Q: Which surface of the phage tail tube protein from Acuticoccus does this minibinder cover?

Target sequence: MATQKKVSFQQYYIALGDGATPTEAFTRPCALASRTFTLTGTPAEVNLLDCADESLPMWTSREISIMSGTVAGEGTLDADDLETWRDWMLSAEVKNARIILDLPVADGGGYYQGPFVLTTFENVSAKENGTVTFSLEMMSAGTITWTDAAS

Starting binder: SSNASINQNIIPKNKGGKVTYELQQTLSFKDDDDDDDDDKEEEVKAFKMFMKMFEENMKKLAELEKQ

Folding the sequences together gives this model.
Amino acid sequence: MATQKKVSFQQYYIALGDGATPTEAFTRPCALASRTFTLTGTPAEVNLLDCADESLPMWTSREISIMSGTVAGEGTLDADDLETWRDWMLSAEVKNARIILDLPVADGGGYYQGPFVLTTFENVSAKENGTVTFSLEMMSAGTITWTDAAS
Amino acid sequence: SSNASINQNIIPKNKGGKVTYELQQTLSFKDDDDDDDDDKEEEVKAFKMFMKMFEENMKKLAELEKQ
Repeated sequence: MATQKKVSFQQYYIALGDGATPTEAFTRPCALASRTFTLTGTPAEVNLLDCADESLPMWTSREISIMSGTVAGEGTLDADDLETWRDWMLSAEVKNARIILDLPVADGGGYYQGPFVLTTFENVSAKENGTVTFSLEMMSAGTITWTDAAS
Repeated sequence: SSNASINQNIIPKNKGGKVTYELQQTLSFKDDDDDDDDDKEEEVKAFKMFMKMFEENMKKLAELEKQ
């Protein structure tokens, strides 16, 4: 039975990790109606960190490991999830996040992943259906990598 | 007409007389319920273009810095 939630319209979305080892689970805590994803890369610093200067492509897994990013967006979330987001911002905790293109690898699917901190969470407006309107900004707190979709 | 935009900014930096580069590339998307099923295809195309452009630009900049 197909669900009635609106997440099926967005094949580009953000998921948060639970920090578990050895297998971390990622779930989508909110639906973003607008979203901005900025990647920043510095190729020269990748060469300096690698020590193996000319034998490797610049944007392999090690080169991509120097990418940083910012995610900003607006949307709705269940009121039950509100505490999780507020607690994250107030704690300044670093969480793994994925920016996901939910498609098969043959269609270019995969995800960016990295540690993030939530720097802004605001504009809470309760809706009658138990959801709230919000805006957020989060910034990478470490290296962002790309992973192809499993299938 | 598209619900997505891609912006690119290449920032040269001077570190002790050496020029290095920083690439910033932004994908912005805003949902628009006025159109039908085609909006999903445009989202996917914009994201694929964003990824491809980022990879290509990083390769170009890496070559410029390795000379």

A: It covers an exposed strand edge and the hydrophobic face beside it. A binder strand pairs with the target from Ala33 to Gly41, while a binder helix lies across target Tyr12, Leu39, Leu101, Tyr112 and Trp146. All structures and outcomes here are computed, not measured.

Q: Each candidate alters the parent sequence, the best binder so far. What does p.Asp31Phe do?

A: The predicted effect is negative, and the binding mode becomes uncertain. Asp31, on the binder strand, hydrogen-bonds to target Gln10 and forms a salt bridge with target Arg35. Phenylalanine's side chain can do neither.

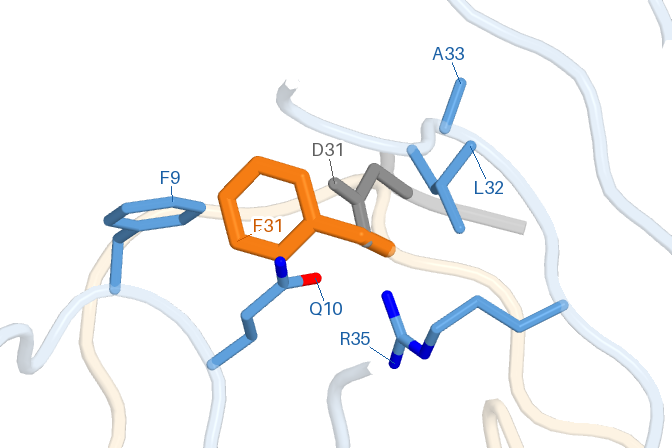
p.Asp31Phe near target Gln10 and Arg35, with the old side chain gray, the new one orange and target residues blue. Only one of the repeated predictions is pictured each time, with dashes for its possible hydrogen bonds; only those that persist from model to model count as bonds in the text.

Q: And p.Phe47Ser, in the helix?

A: Predicted affinity is lower, with no reliable placement. Phe47 nestles among target Tyr12, Leu101, Tyr112 and Trp146, a hydrophobic patch that small, polar serine probably leaves unfilled.

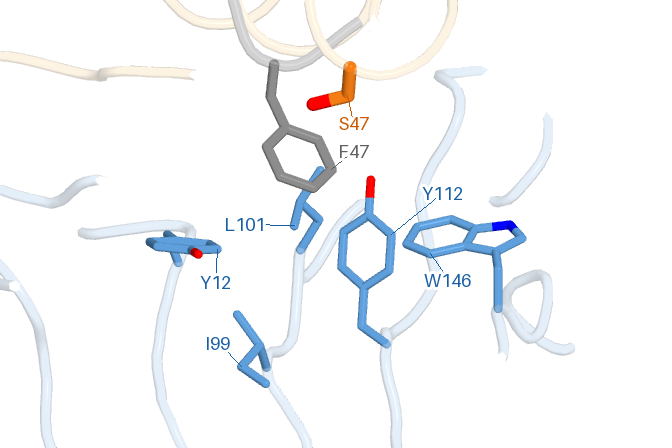
p.Phe47Ser with target Tyr12, Leu101, Tyr112 and Trp146.

Q: What about p.Ser28Asp/p.Glu43His?

A: It scores below the parent sequence and docks uncertainly. In the parent, Ser28 hydrogen-bonds to target Thr36, and Glu43 pairs with target Arg35. Losing that charge pair may matter, but neither replacement is tested alone.

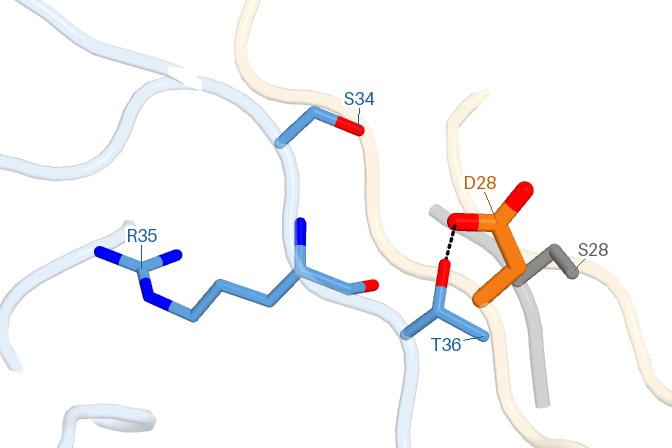
p.Ser28Asp beside target Ser34, Arg35 and Thr36.

Q: How does p.Glu65Asn fare?

A: It is expected to reduce affinity, and its position on the target is unresolved. Glu65, near the helix end, only grazes target Pro43 and Ala44, so the contacts do not explain this.

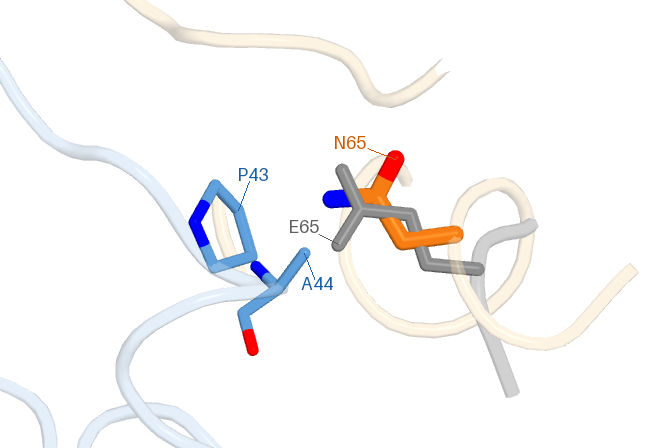
p.Glu65Asn, laid onto the parent's pose, near target Pro43 and Ala44.

Q: And p.Val44Leu/p.Ala62Val/p.Glu65Arg?

A: This is expected to be a weaker binder, without a dependable pose. Val44 rests against target Leu103, while Ala62 and Glu65 brush target Pro43. Added bulk or the reversed charge could be responsible.

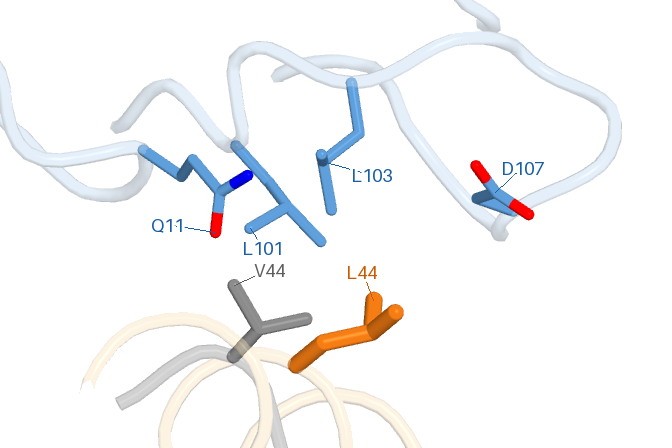
p.Val44Leu with target Gln11, Leu101 and Leu103.

Q: What happens with p.Leu23Arg?

A: The predicted effect is negative, and the complex is poorly defined. Leu23 hydrogen-bonds to target Gly41 through its backbone, which arginine could also do, so the cause is unclear.

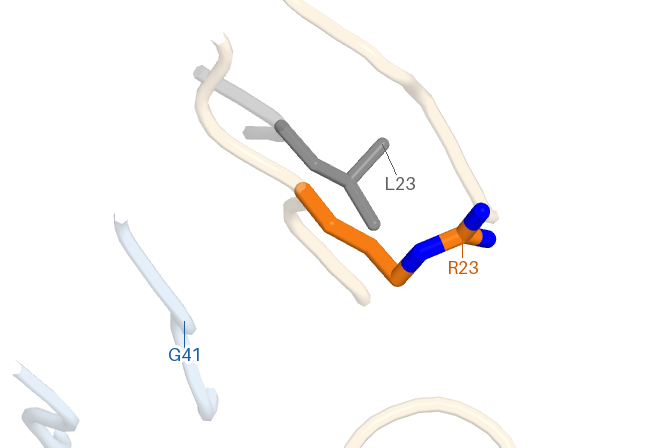
p.Leu23Arg beside target Gly41.

Q: What about p.Lys30Ser/p.Phe54Tyr/p.Met58Phe?

A: Predicted affinity falls, and no trustworthy pose emerges. In the parent, Lys30 touches target Ser34, Phe54 meets target Leu39 and Met67, and Met58 covers target Gly41, Pro43 and Trp59. A rigid ring might fit worse than flexible methionine, though the effects cannot be separated.

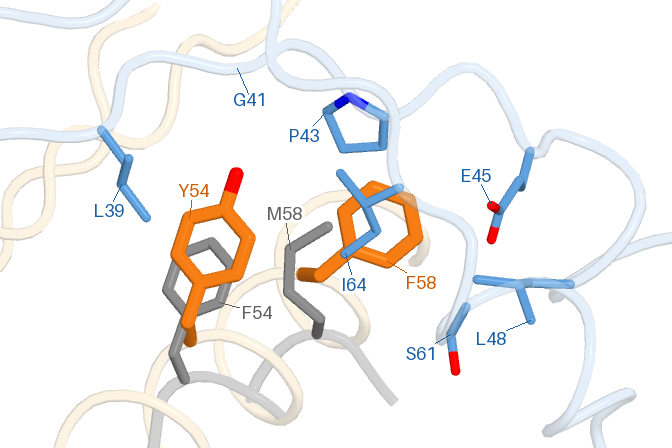
p.Met58Phe/p.Phe54Tyr with target Leu39, Gly41 and Pro43.

Q: And p.Met51Lys, in the helix?

A: It scores far above the parent sequence and takes its place. Met51 touches target Tyr112 and Trp146, and lysine keeps only Trp146. Meanwhile, binder Glu43 gains a hydrogen bond to the target Gln11 backbone and contact with Tyr12, and binder Val44 reaches target Leu101. Lysine's aliphatic stem and charged tip may suit the tryptophan ring and help seat the helix.

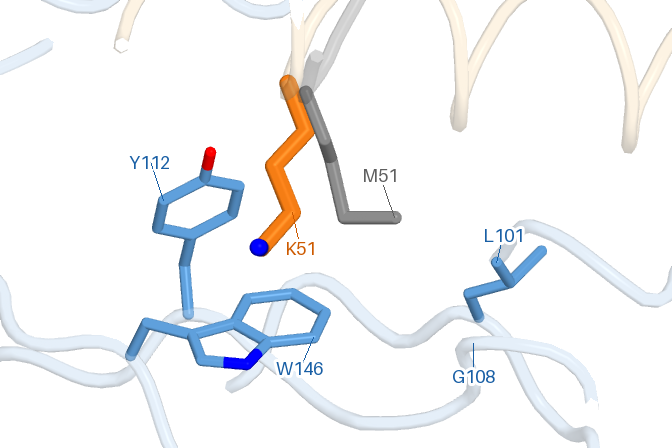
p.Met51Lys with target Tyr112 and Trp146.

Q: What does p.Ala62Gly do?

A: Predicted affinity is essentially unchanged, so the parent stays. Either residue just skims target Pro43, suggesting that the methyl group adds little. Binder Gln24 shifts its packing from target Thr40 to Thr38.

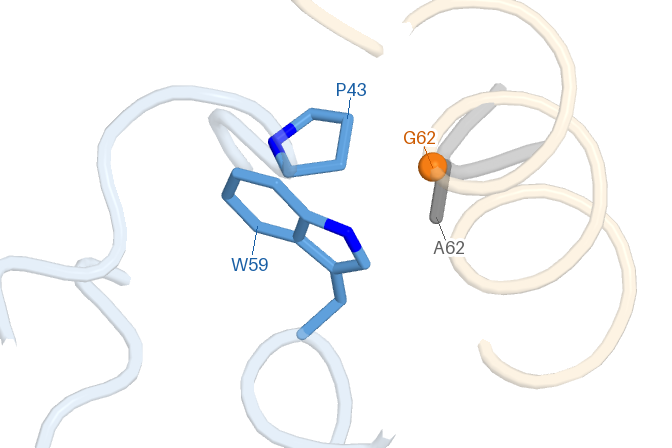
p.Ala62Gly near target Pro43 and Trp59.

Q: How about p.Gln25Met/p.Phe29Val, both on the strand?

A: The pair is expected to enhance affinity and enters the parent sequence. Met25 retains the backbone bond to target Leu39. Val29, like phenylalanine, contacts target Tyr12 and Arg35 and bonds to the latter's backbone. Binder Lys40 gains contact with target Phe9, and Gln24 moves from target Thr40 to Thr38. Valine's preference for strands may help, but so may methionine's hydrophobicity.

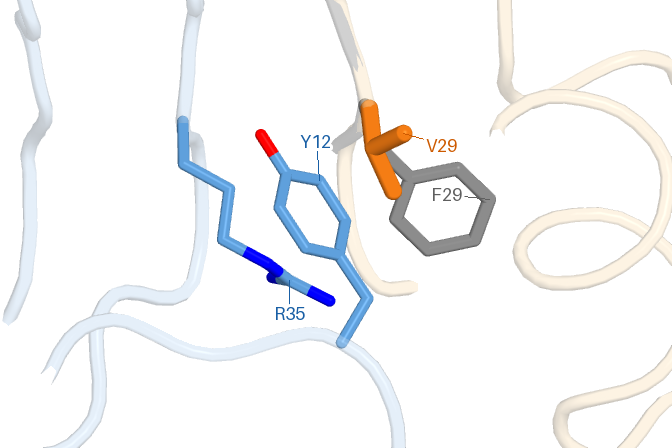
p.Phe29Val with target Tyr12 and Arg35.

Q: And p.Thr26Leu/p.Val44Asn/p.Phe50Ala?

A: Predicted affinity is much lower, with no credible docking. In the parent, Thr26 hydrogen-bonds to target Thr38, Val44 contacts target Gln11, Leu101 and Leu103, and Phe50 covers target Phe37 and Leu39. Removing a hydroxyl and hydrophobic packing together probably costs too much.

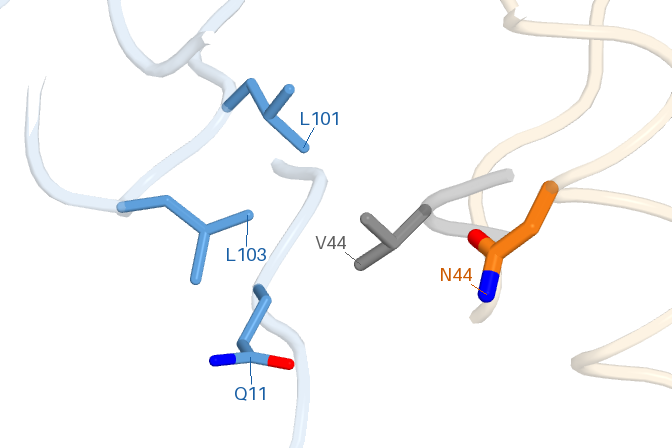
p.Val44Asn, laid onto the parent's pose, with target Gln11, Leu101 and Leu103.

Q: What about p.Asp31Glu?

A: The predicted effect is neutral, and it is not adopted. Glutamate preserves the bonds to target Gln10, Ala33 and Arg35, suggesting that the carboxylate matters more than side-chain length.

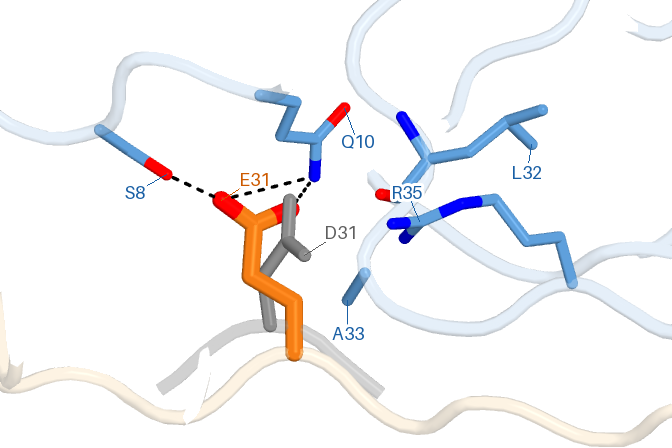
p.Asp31Glu with target Gln10, Ala33 and Arg35.

Q: How does p.Leu27Lys/p.Val44Ala/p.Phe54Thr fare?

A: It scores far below the parent sequence and cannot be placed reliably. Leu27 lies against target Tyr12, Val44 against the target leucines, and Phe54 across target Leu39, Thr40, Gly41 and Met67. Introducing a charge while shrinking the other side chains plausibly undermines this hydrophobic layer.

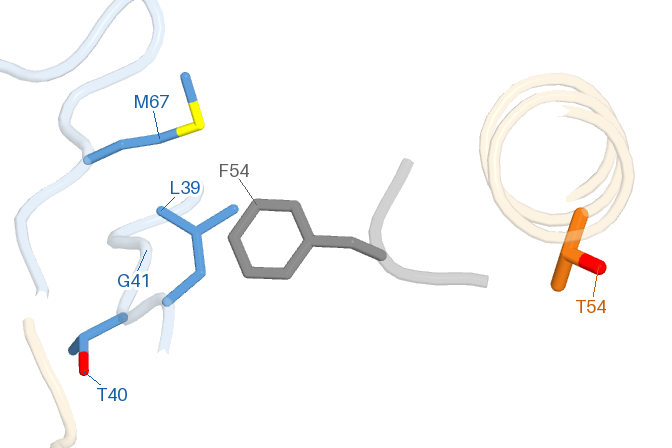
p.Phe54Thr, laid onto the parent's pose, with target Leu39, Gly41 and Met67.

Q: And p.Asp31Glu/p.Asp36Thr/p.Phe54Trp?

A: It scores about level with the parent, which stays. Trp54 covers the same target residues as phenylalanine, and loop position 36 has no lasting contact before or after. Glu31 keeps its salt bridge but loses target Gln10. Binder Glu22 gains target Thr42, while Val29 stops packing against target Arg35.

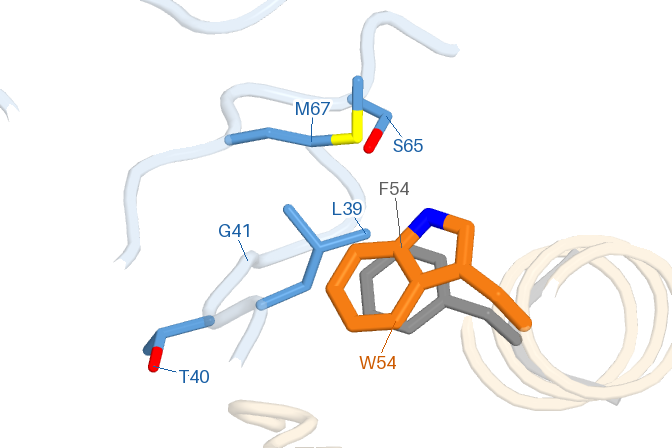
p.Phe54Trp with target Leu39, Thr40, Gly41 and Met67.

Q: What about p.Asp35Val/p.Lys40Leu/p.Phe54Trp?

A: This is expected to be a stronger binder and becomes the parent sequence. Leu40 takes over lysine's contact with target Phe9, plausibly a better hydrophobic match. Trp54 keeps target Leu39, Thr40 and Gly41 but loses Met67. Loop position 35 still has no stable contact. No single replacement can be credited.

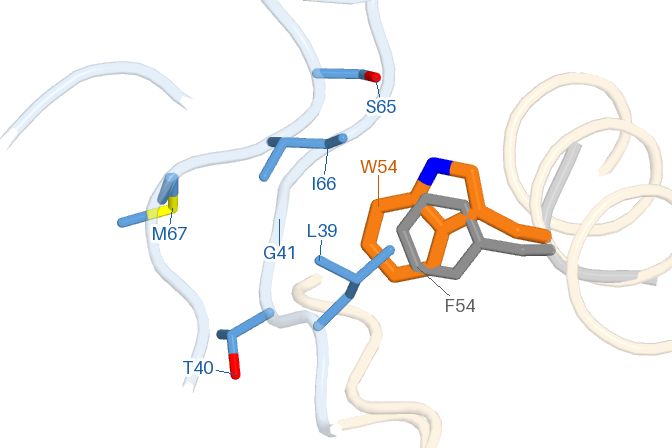
p.Phe54Trp with target Leu39, Gly41, Ser65 and Met67.

Q: What does p.Val29Lys do?

A: The predicted effect is strongly negative. Lysine still contacts target Tyr12 and Arg35, but the binder shifts. Its Gln24 loses a hydrogen bond to target Thr40, and its Lys48 trades packing on target Leu101 for Asp107. A positive charge beside Arg35 is probably unfavorable.

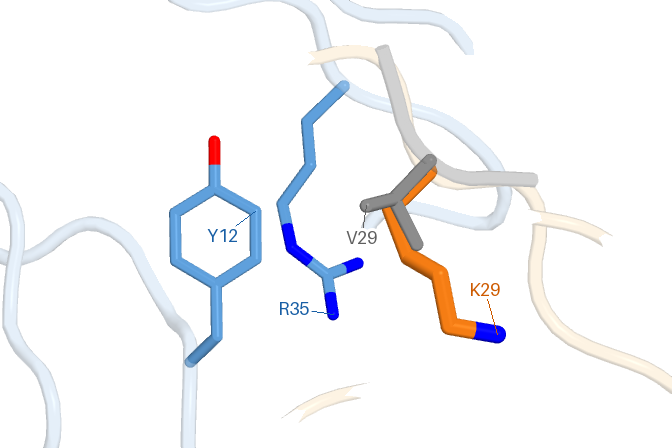
p.Val29Lys with target Tyr12 and Arg35.

Q: And p.Met25Ser/p.Glu43Tyr/p.Val44Phe?

A: It is expected to reduce affinity sharply. Ser25 keeps the backbone pairing, but Tyr43 gives up the salt bridge with target Arg35 and touches Phe9 instead. Phe44 meets target Leu103 in place of Gln11 and Leu101. Binder Gln24 and Asp31 lose hydrogen bonds to target Thr40 and Gln10. The new packing, including binder Phe50 against target Tyr112, apparently cannot compensate.

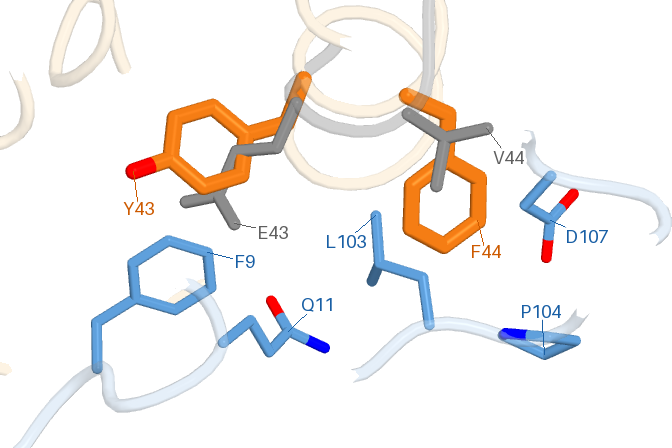
p.Val44Phe/p.Glu43Tyr near target Phe9, Gln11 and Leu103, with the old binder laid onto the new pose.

Q: How about p.Val29His/p.Asp31Trp/p.Glu55Asp?

A: Predicted affinity is lower. His29 keeps its backbone bond but loses packing against target Tyr12 and Arg35. Trp31 leans on target Lys6, Val7 and Gln10, giving up the salt bridge and the Gln10 hydrogen bond. Position 55 stays clear of the target. The losses around Arg35 likely outweigh gains such as binder Glu43 bonding to target Gln10.

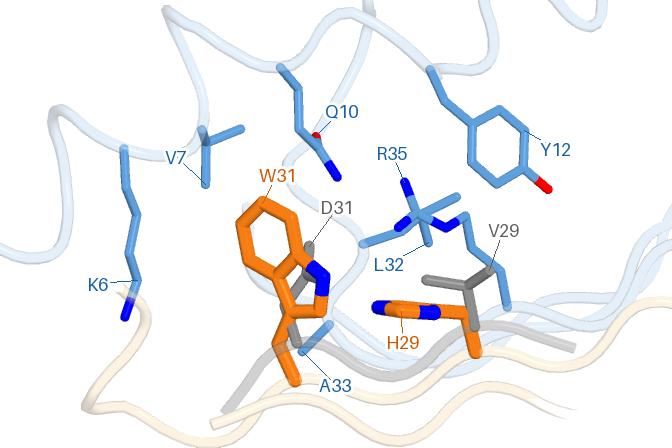
p.Asp31Trp/p.Val29His with target Lys6, Gln10, Tyr12 and Arg35.

Q: Which design comes out best?

A: The one carrying p.Gln25Met/p.Phe29Val/p.Asp35Val/p.Lys40Leu/p.Met51Lys/p.Phe54Trp. It scores far above the start, and its interface is predicted with confidence.

Final binder: SSNASINQNIIPKNKGGKVTYELQMTLSVKDDDDVDDDDLEEEVKAFKMFKKMWEENMKKLAELEKQ

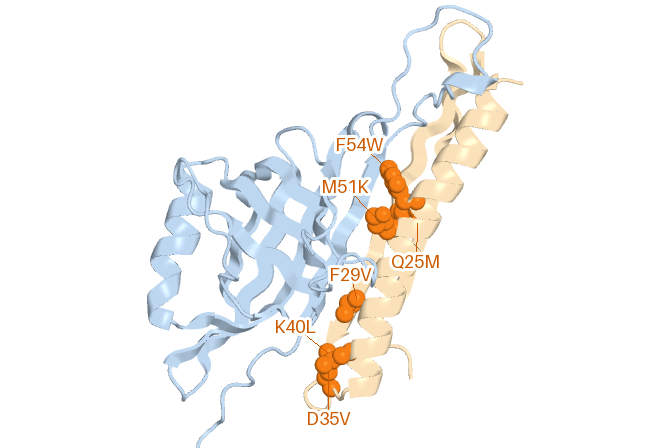
The final complex, with the target pale blue, the binder pale orange and side chains that differ from the start as orange spheres.

Q: What does this target want from a binder?

A: The predictions favor a strand paired with the target's edge through binder positions 23, 25, 27, 29 and 31, with Gln24 and Thr26 bonding to target threonines. Around target Arg35, they favor acidic side chains at 31 and 43 and a nonpolar one at 29.

On the helix, they favor Phe47 in the aromatic patch, Lys51 against target Trp146, and hydrophobic side chains at 44, 50, 54 and 58. Met25, Val35 and Leu40 are supported only in combination.

They disfavor lysine at 29, aromatics at 31, serine at 47 and, less clearly why, arginine at 23 and asparagine at 65. Combinations that shrink the hydrophobic side chains or remove the acid at 43 are also predicted to bind more weakly.